Interviewer: The target is a HicA family addiction module toxin from Candidatus Taylorbacteria: MRIKLTNFTPDDVLAMFMRLGGFKISQGSKHIKVTHTTSGKATTIPRHSRVDPYILRSIINHFIVKELGYKIDDVYSSLKKQTKSLTR

The starting nanobody, numbered sequentially along its chain, is: QVQLQESGGGLVQAGGSLRLSCAVSGIDFSRYTLYWYRQAPGKQRELVAIILSTGDSAYADSAKGRFTISRDNTKNTVYLQMDNLKPEDTAVYYCNAWRLTLSYWGQGTQVTVSS

Here is the predicted structure of the unmutated complex.
Amino acid sequence: MRIKLTNFTPDDVLAMFMRLGGFKISQGSKHIKVTHTTSGKATTIPRHSRVDPYILRSIINHFIVKELGYKIDDVYSSLKKQTKSLTR
Amino acid sequence: QVQLQESGGGLVQAGGSLRLSCAVSGIDFSRYTLYWYRQAPGKQRELVAIILSTGDSAYADSAKGRFTISRDNTKNTVYLQMDNLKPEDTAVYYCNAWRLTLSYWGQGTQVTVSS
């Protein structure tokens, strides 16, 4: 299943990791570090107004699914947009 | 001027409960995502709970089933109800408000859980 990955914020992606489970999220200076607790493997999320769709697709398909073995359907059910999130 | 002020921390026995509050002023609170982070001595600050502007919430594994984040947009306040506390929950707890590129932090409140 392919889902459109535009207009997600870093908040949405952090909530996704929290809902999936198995991750620890820690604060970096300019990036949020997300560490898979059992493997120690990690990725980072830039703290910009929105997440680049190509970056988000790579995080989902390569890091979460391919490298860590999560099911794609679980990932998509954990990923939600903030409704009515408007301009600044 | 943006201000975030945490309160409700303290010393509690293992198995006990605390409710943290974070009163926020100087922003359009209802548009912000609110976070609770914690930092134990010698450790990195880690995310405990998130509540989106929609009211949807999510929790770290260590908090699931024991902690509840909530928000009251009429009082510009975010809460963390912490039940069945354990010594490993001992940390300074920080609230954080974030929207787009804007991020604001409180000064933190100490939670100490004794065995």

What does the site look like?

Designer: The target offers a helical face carrying D11, D12, L14, A15, M18 and R19, a strand from F23 to Q27, and loop residues including S49 and Q82. The structures here are modelled, so every effect on binding is a prediction.

Interviewer: The first trial is R to W at position 99 in CDR3, where arginine hydrogen-bonds to the backbone of target L86 and T87. Which way does binding move?

Designer: Neither way appreciably, in the prediction. W99 finds no lasting contact, suggesting those bonds contribute little. The starting design remains the current lead.

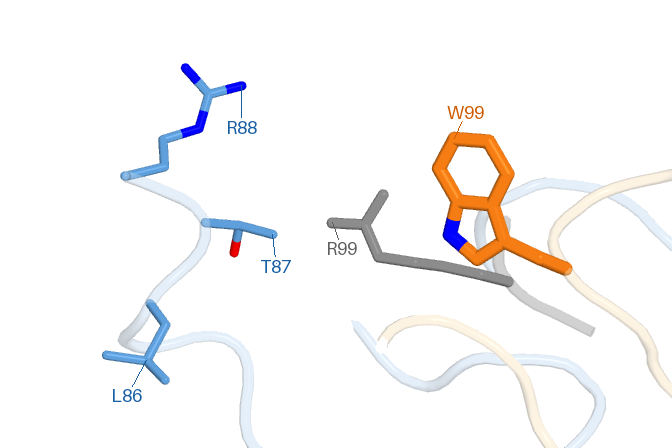
R to W at position 99 near target L86, T87 and R88, with the old side chain gray, the new orange and the target blue. Dashes in these pictures mark polar contacts in a single prediction; the text follows the consensus of the predictions, so the two can differ.

Interviewer: Next come Y to R at 35, L to Y at 52 and S to Q at 57. Y35 hydrogen-bonds to target D11 and contacts L14, L52 meets D11 and Q82, and S57 grazes R19. Does the complex tighten or loosen?

Designer: The modelled complex loosens greatly. No reliable arrangement emerges, and no single mutation can be blamed.

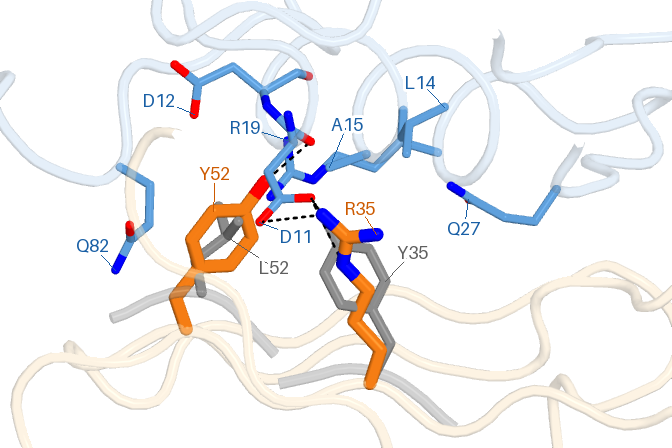
L to Y at 52 and Y to R at 35, with target D11, L14 and Q82.

Interviewer: How does A to F at 58 compare with the current lead? This CDR2 alanine sits against target A15 and M18.

Designer: It is predicted to bind worse. F58 also reaches R19, but binder Y35, I50 and L100 lose packing. The ring may prop the surfaces apart.

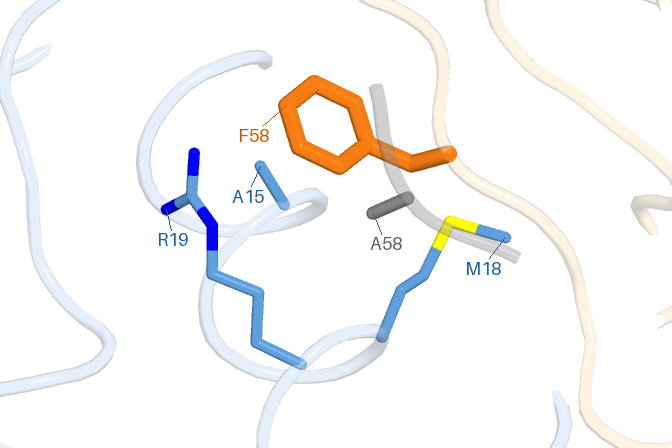
A to F at 58, with target A15, M18 and R19.

Interviewer: What is expected from T to F at 33, A to K at 58 and R to Q at 99? T33, in CDR1, hydrogen-bonds to target D11 and Q82; the other two sit as before.

Designer: Probably much weaker binding. The placement is too uncertain to explain why.

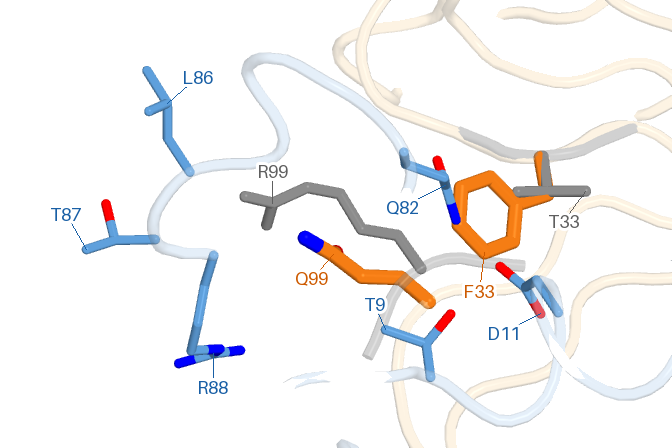
T to F at 33 and R to Q at 99, overlaid on the earlier pose near target D11, Q82 and T87.

Interviewer: Y59 in CDR2 only brushes target M18. Does Y to G at 59 hold the target more firmly?

Designer: No, far less firmly in the model. Glycine still brushes M18, while binder K64 loses its hydrogen bond to that residue's backbone. Perhaps tyrosine supports the binder's local structure.

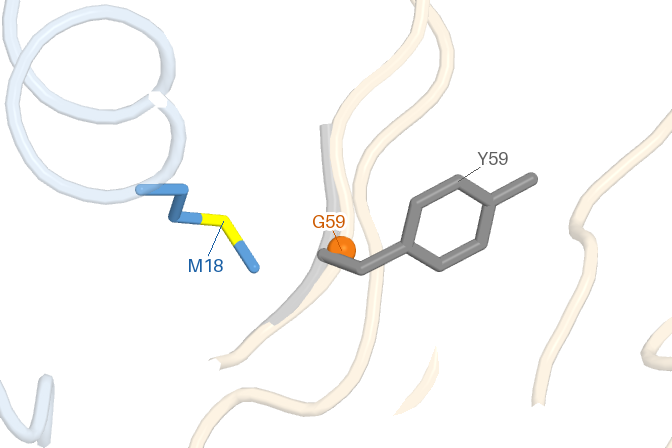
Y to G at 59, with target M18.

Interviewer: W98 in CDR3 rests against target P10 and R47. Where does W to Q at 98 take binding?

Designer: Predicted binding improves, making this the current lead. Q98 keeps the R47 contact, and binder Y35 now packs against D11. A slimmer side chain may let its neighbors settle closer.

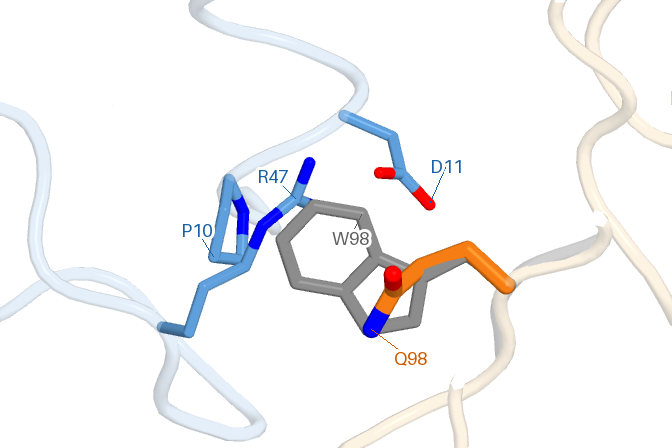
W to Q at 98, with target P10, D11 and R47.

Interviewer: Does T to F at 33 alone, replacing the partner of target D11 and Q82, tighten or loosen the complex?

Designer: It loosens the computed complex greatly. F33 touches both but cannot hydrogen-bond through its ring, and binder Y35 and Q98 lose packing. Crowding is a plausible cause.

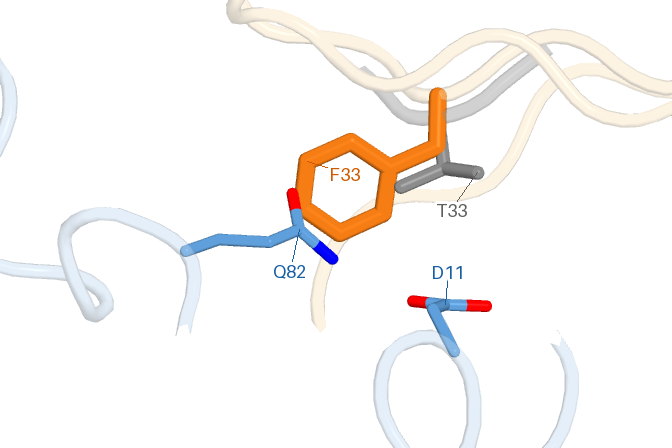
T to F at 33, with target D11 and Q82.

Interviewer: I50 in CDR2 lies against target D11, A15 and M18. How does I to Y at 50 compare?

Designer: It is predicted to bind far worse, with no dependable placement. Tyrosine may be too bulky against the helix.

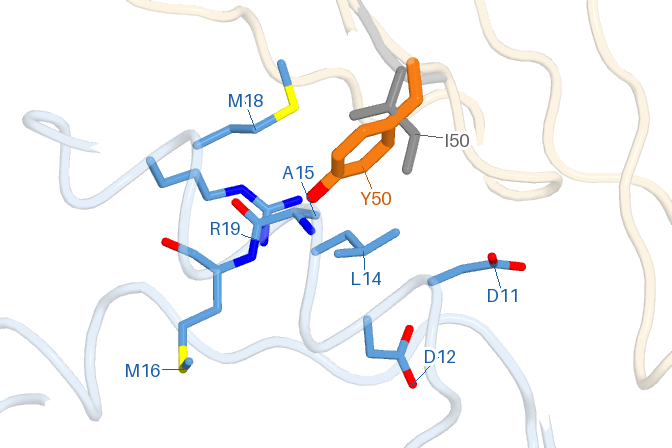
I to Y at 50, overlaid on the earlier pose near target D11, A15 and M18.

Interviewer: What should we expect from T to V at 33, S to H at 53 and Y to S at 59? T33 bonds to target D11 and Q82, S53 bonds to Q82, and Y59 skims M18.

Designer: Probably much weaker binding. V33 only packs against D11, H53 meets L86, and binder R45 loses its backbone bond to Q27. Removing Y59 could account for it, but that isn't isolated here.

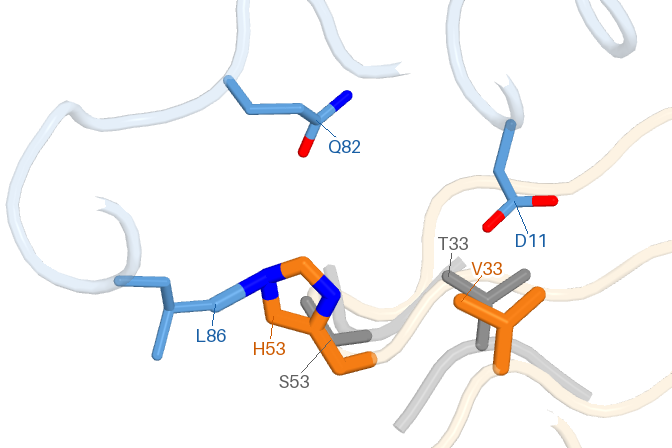
T to V at 33 and S to H at 53, with target D11, Q82 and L86.

Interviewer: Does T to I at 33, at that same contact with target D11 and Q82, give a firmer hold?

Designer: No, a far weaker one is predicted. I33 touches D11 without hydrogen bonding, and binder Y35 loses L14. A larger, greasy side chain seems ill-suited to this polar spot.

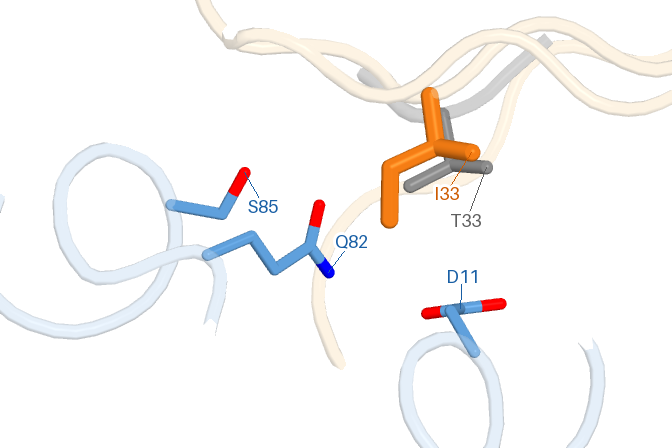
T to I at 33, with target D11, Q82 and S85.

Interviewer: S57 in CDR2 just grazes target R19. Does S to G at 57 shift binding?

Designer: Predicted binding barely shifts, so the current lead stays. G57 has no stable contact, and the serine side chain seems dispensable.

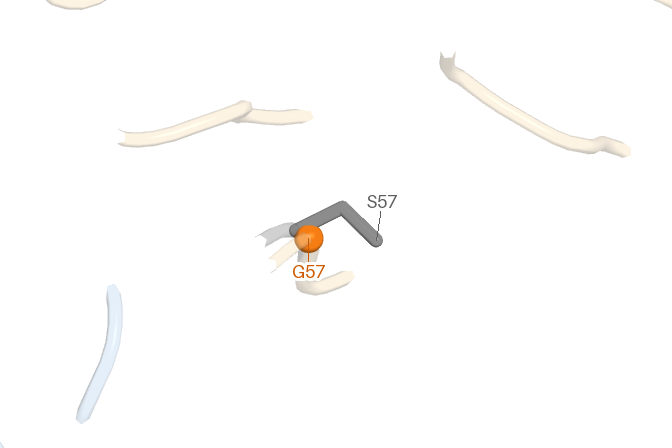
S to G at 57, with no target residue close enough to draw.

Interviewer: Does Y to N at 59, at the glancing contact with target M18, tighten or loosen things?

Designer: The modelled complex loosens greatly. N59 still skims M18, so contacts don't explain it. As with glycine, the binder may lose internal support.

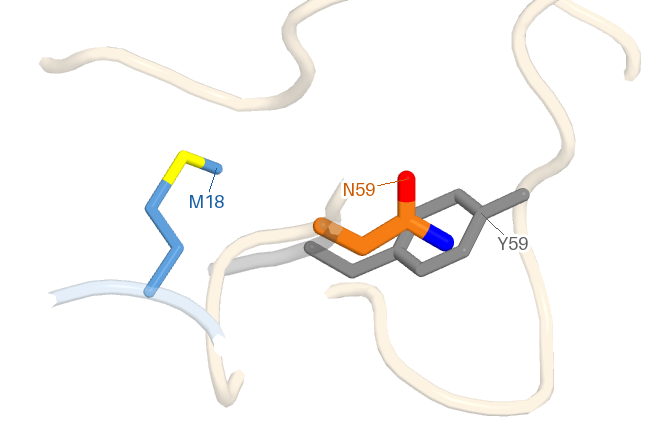
Y to N at 59, with target M18.

Interviewer: Now T to V at 33, I to M at 50 and Q to W at 98. T33 contacts target D11 and Q82, I50 meets D11, A15 and M18, and Q98 touches R47. How does this compare?

Designer: It is predicted to bind comparably, and the current lead stands. V33 touches D11, M50 covers D11, L14 and A15, and W98 meets R47. Effects may offset each other, but threonine's hydrogen bonds appear dispensable here, pointing to size as the trouble with phenylalanine and isoleucine at 33.

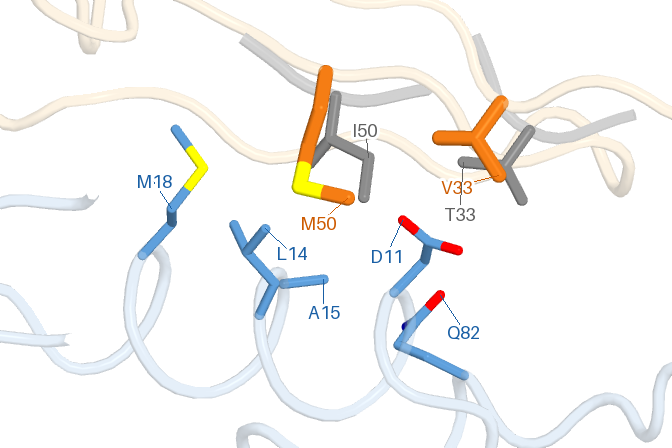
I to M at 50 and T to V at 33, with target D11, L14, A15 and Q82.

Interviewer: L52 in CDR2 touches target D11 and Q82. What is expected from L to F at 52?

Designer: Probably stronger binding, and it becomes the current lead. F52 extends the contact to D12 and A15, while binder T54 and D56 gain hydrogen bonds to Q82. The flat ring seems to cover the helix better and help seat the loop.

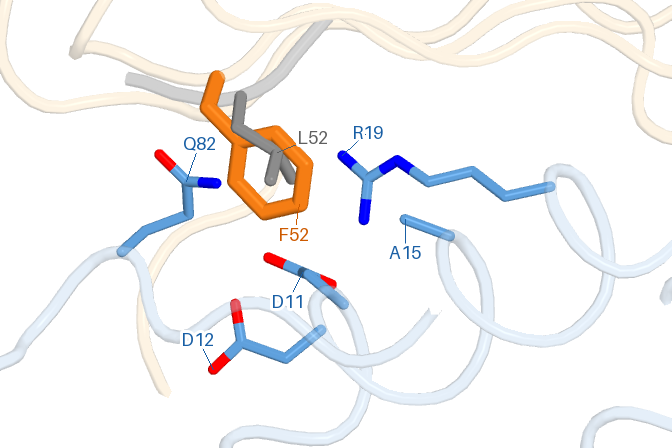
L to F at 52, with target D11, D12, A15 and Q82.

Interviewer: Take Y to H at 35, S to L at 57 and Q to L at 98. Y35 hydrogen-bonds to target D11, S57 grazes R19, and Q98 meets R47. Is the hold firmer?

Designer: Yes, in the prediction, so all three join the current lead. H35 both hydrogen-bonds to and packs against D11, L57's backbone bonds to R19, and L98 brushes D11. Binder T33 and I50 lose their D11 contacts. Compact, polar histidine may suit the aspartate, but credit can't be divided.

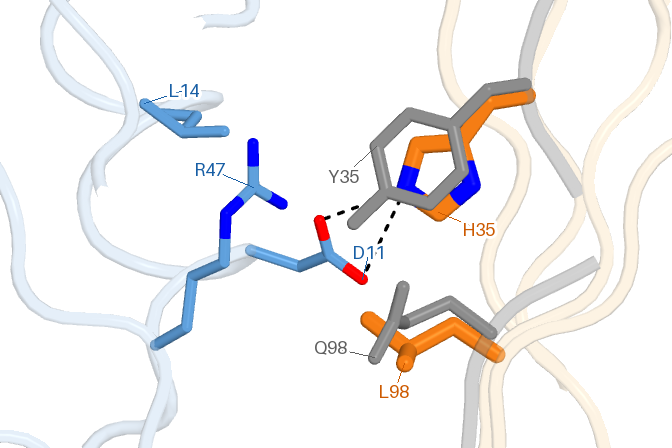
Y to H at 35 and Q to L at 98, with target D11, L14 and R47.

Interviewer: F52 spans target D11, D12, A15 and Q82. Which way does F to W at 52 move binding?

Designer: Predicted binding deteriorates. W52 misses D12, and binder T54 and L57 lose their bonds to Q82 and R19. The larger ring may displace the loop.

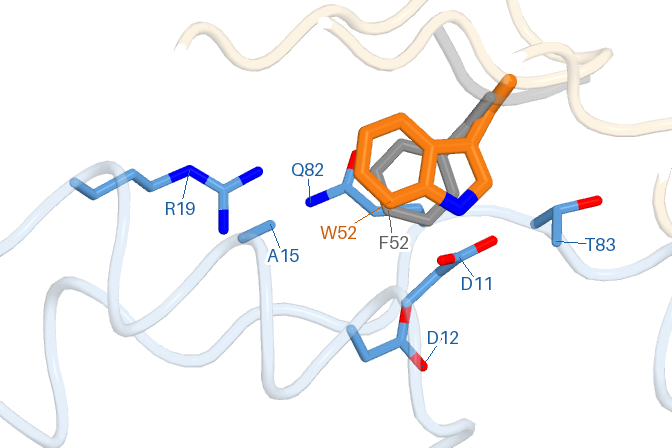
F to W at 52, with target D11, D12, A15 and Q82.

Interviewer: Does F to I at 52, replacing that same ring, tighten or loosen the complex?

Designer: It loosens in the model. I52 reaches only Q82, and binder D56 loses its salt bridge to R19. The branched side chain seems too short to cover the helix.

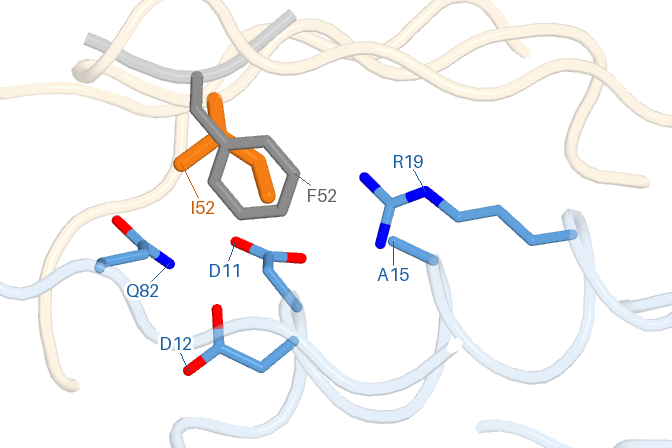
F to I at 52, with target D11, A15, R19 and Q82.

Interviewer: How do I to R at 50, F to R at 52 and Y to H at 59 compare? I50 sits on target A15 and M18, F52 spans the helix and Q82, and Y59 skims M18.

Designer: The variant is predicted to bind far worse, with no reliable arrangement. Arginines may fit poorly despite the nearby aspartates, though position 59 changes too.

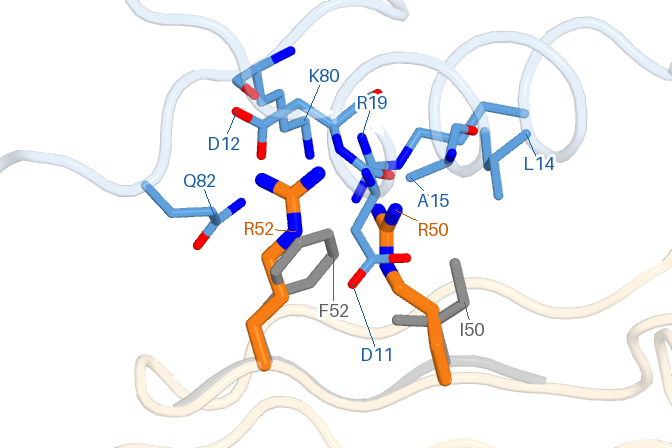
F to R at 52 and I to R at 50, overlaid on the earlier pose near target D11, D12 and A15.

Interviewer: At those same contacts, what is expected from I to T at 50, F to N at 52 and Y to V at 59?

Designer: Probably much weaker binding, again without a trustworthy placement. Smaller polar residues may give up helix packing, but losing Y59 could also explain it.

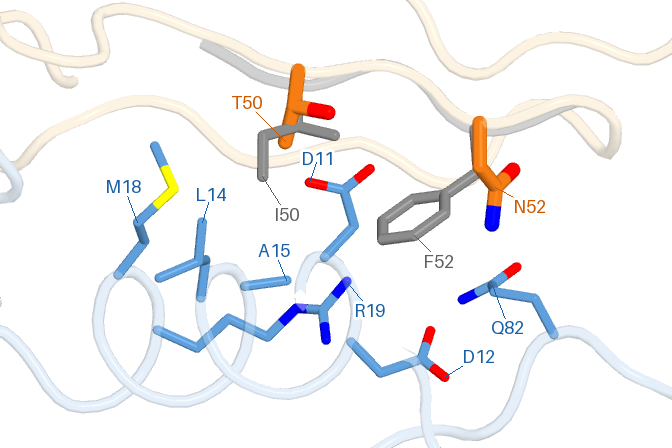
F to N at 52 and I to T at 50, overlaid on the earlier pose near target D11, A15 and M18.

Interviewer: Which design comes out best overall?

Designer: The one with H35, F52, L57 and L98, predicted to bind far better than the start: QVQLQESGGGLVQAGGSLRLSCAVSGIDFSRYTLHWYRQAPGKQRELVAIIFSTGDLAYADSAKGRFTISRDNTKNTVYLQMDNLKPEDTAVYYCNALRLTLSYWGQGTQVTVSS

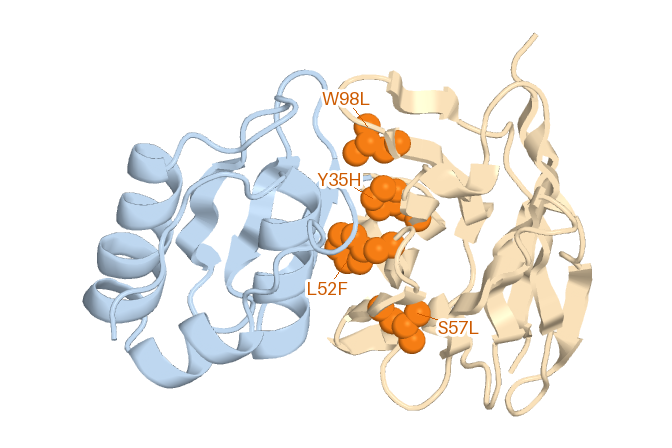
The final complex, with the target pale blue, the binder pale orange and the changed side chains as orange spheres.

Interviewer: So what does this target want from a binder?

Designer: The predictions favor close, uncrowded packing on its helix: phenylalanine at 52, a medium nonpolar side chain at 50 and a small one at 58. Around these sit polar partners, with binder H35 bonding to target D11, D56 and the L57 backbone engaging R19, and T54 and D56 holding Q82. The framework adds backbone bonds from R45 and L47 to target Q27 and I25.

The predictions also favor keeping Y59 despite its slight contact, and tentatively something slimmer than tryptophan at 98. They disfavor enlarging position 33, putting aromatic rings at 50 or 58, and replacing F52 with tryptophan or isoleucine.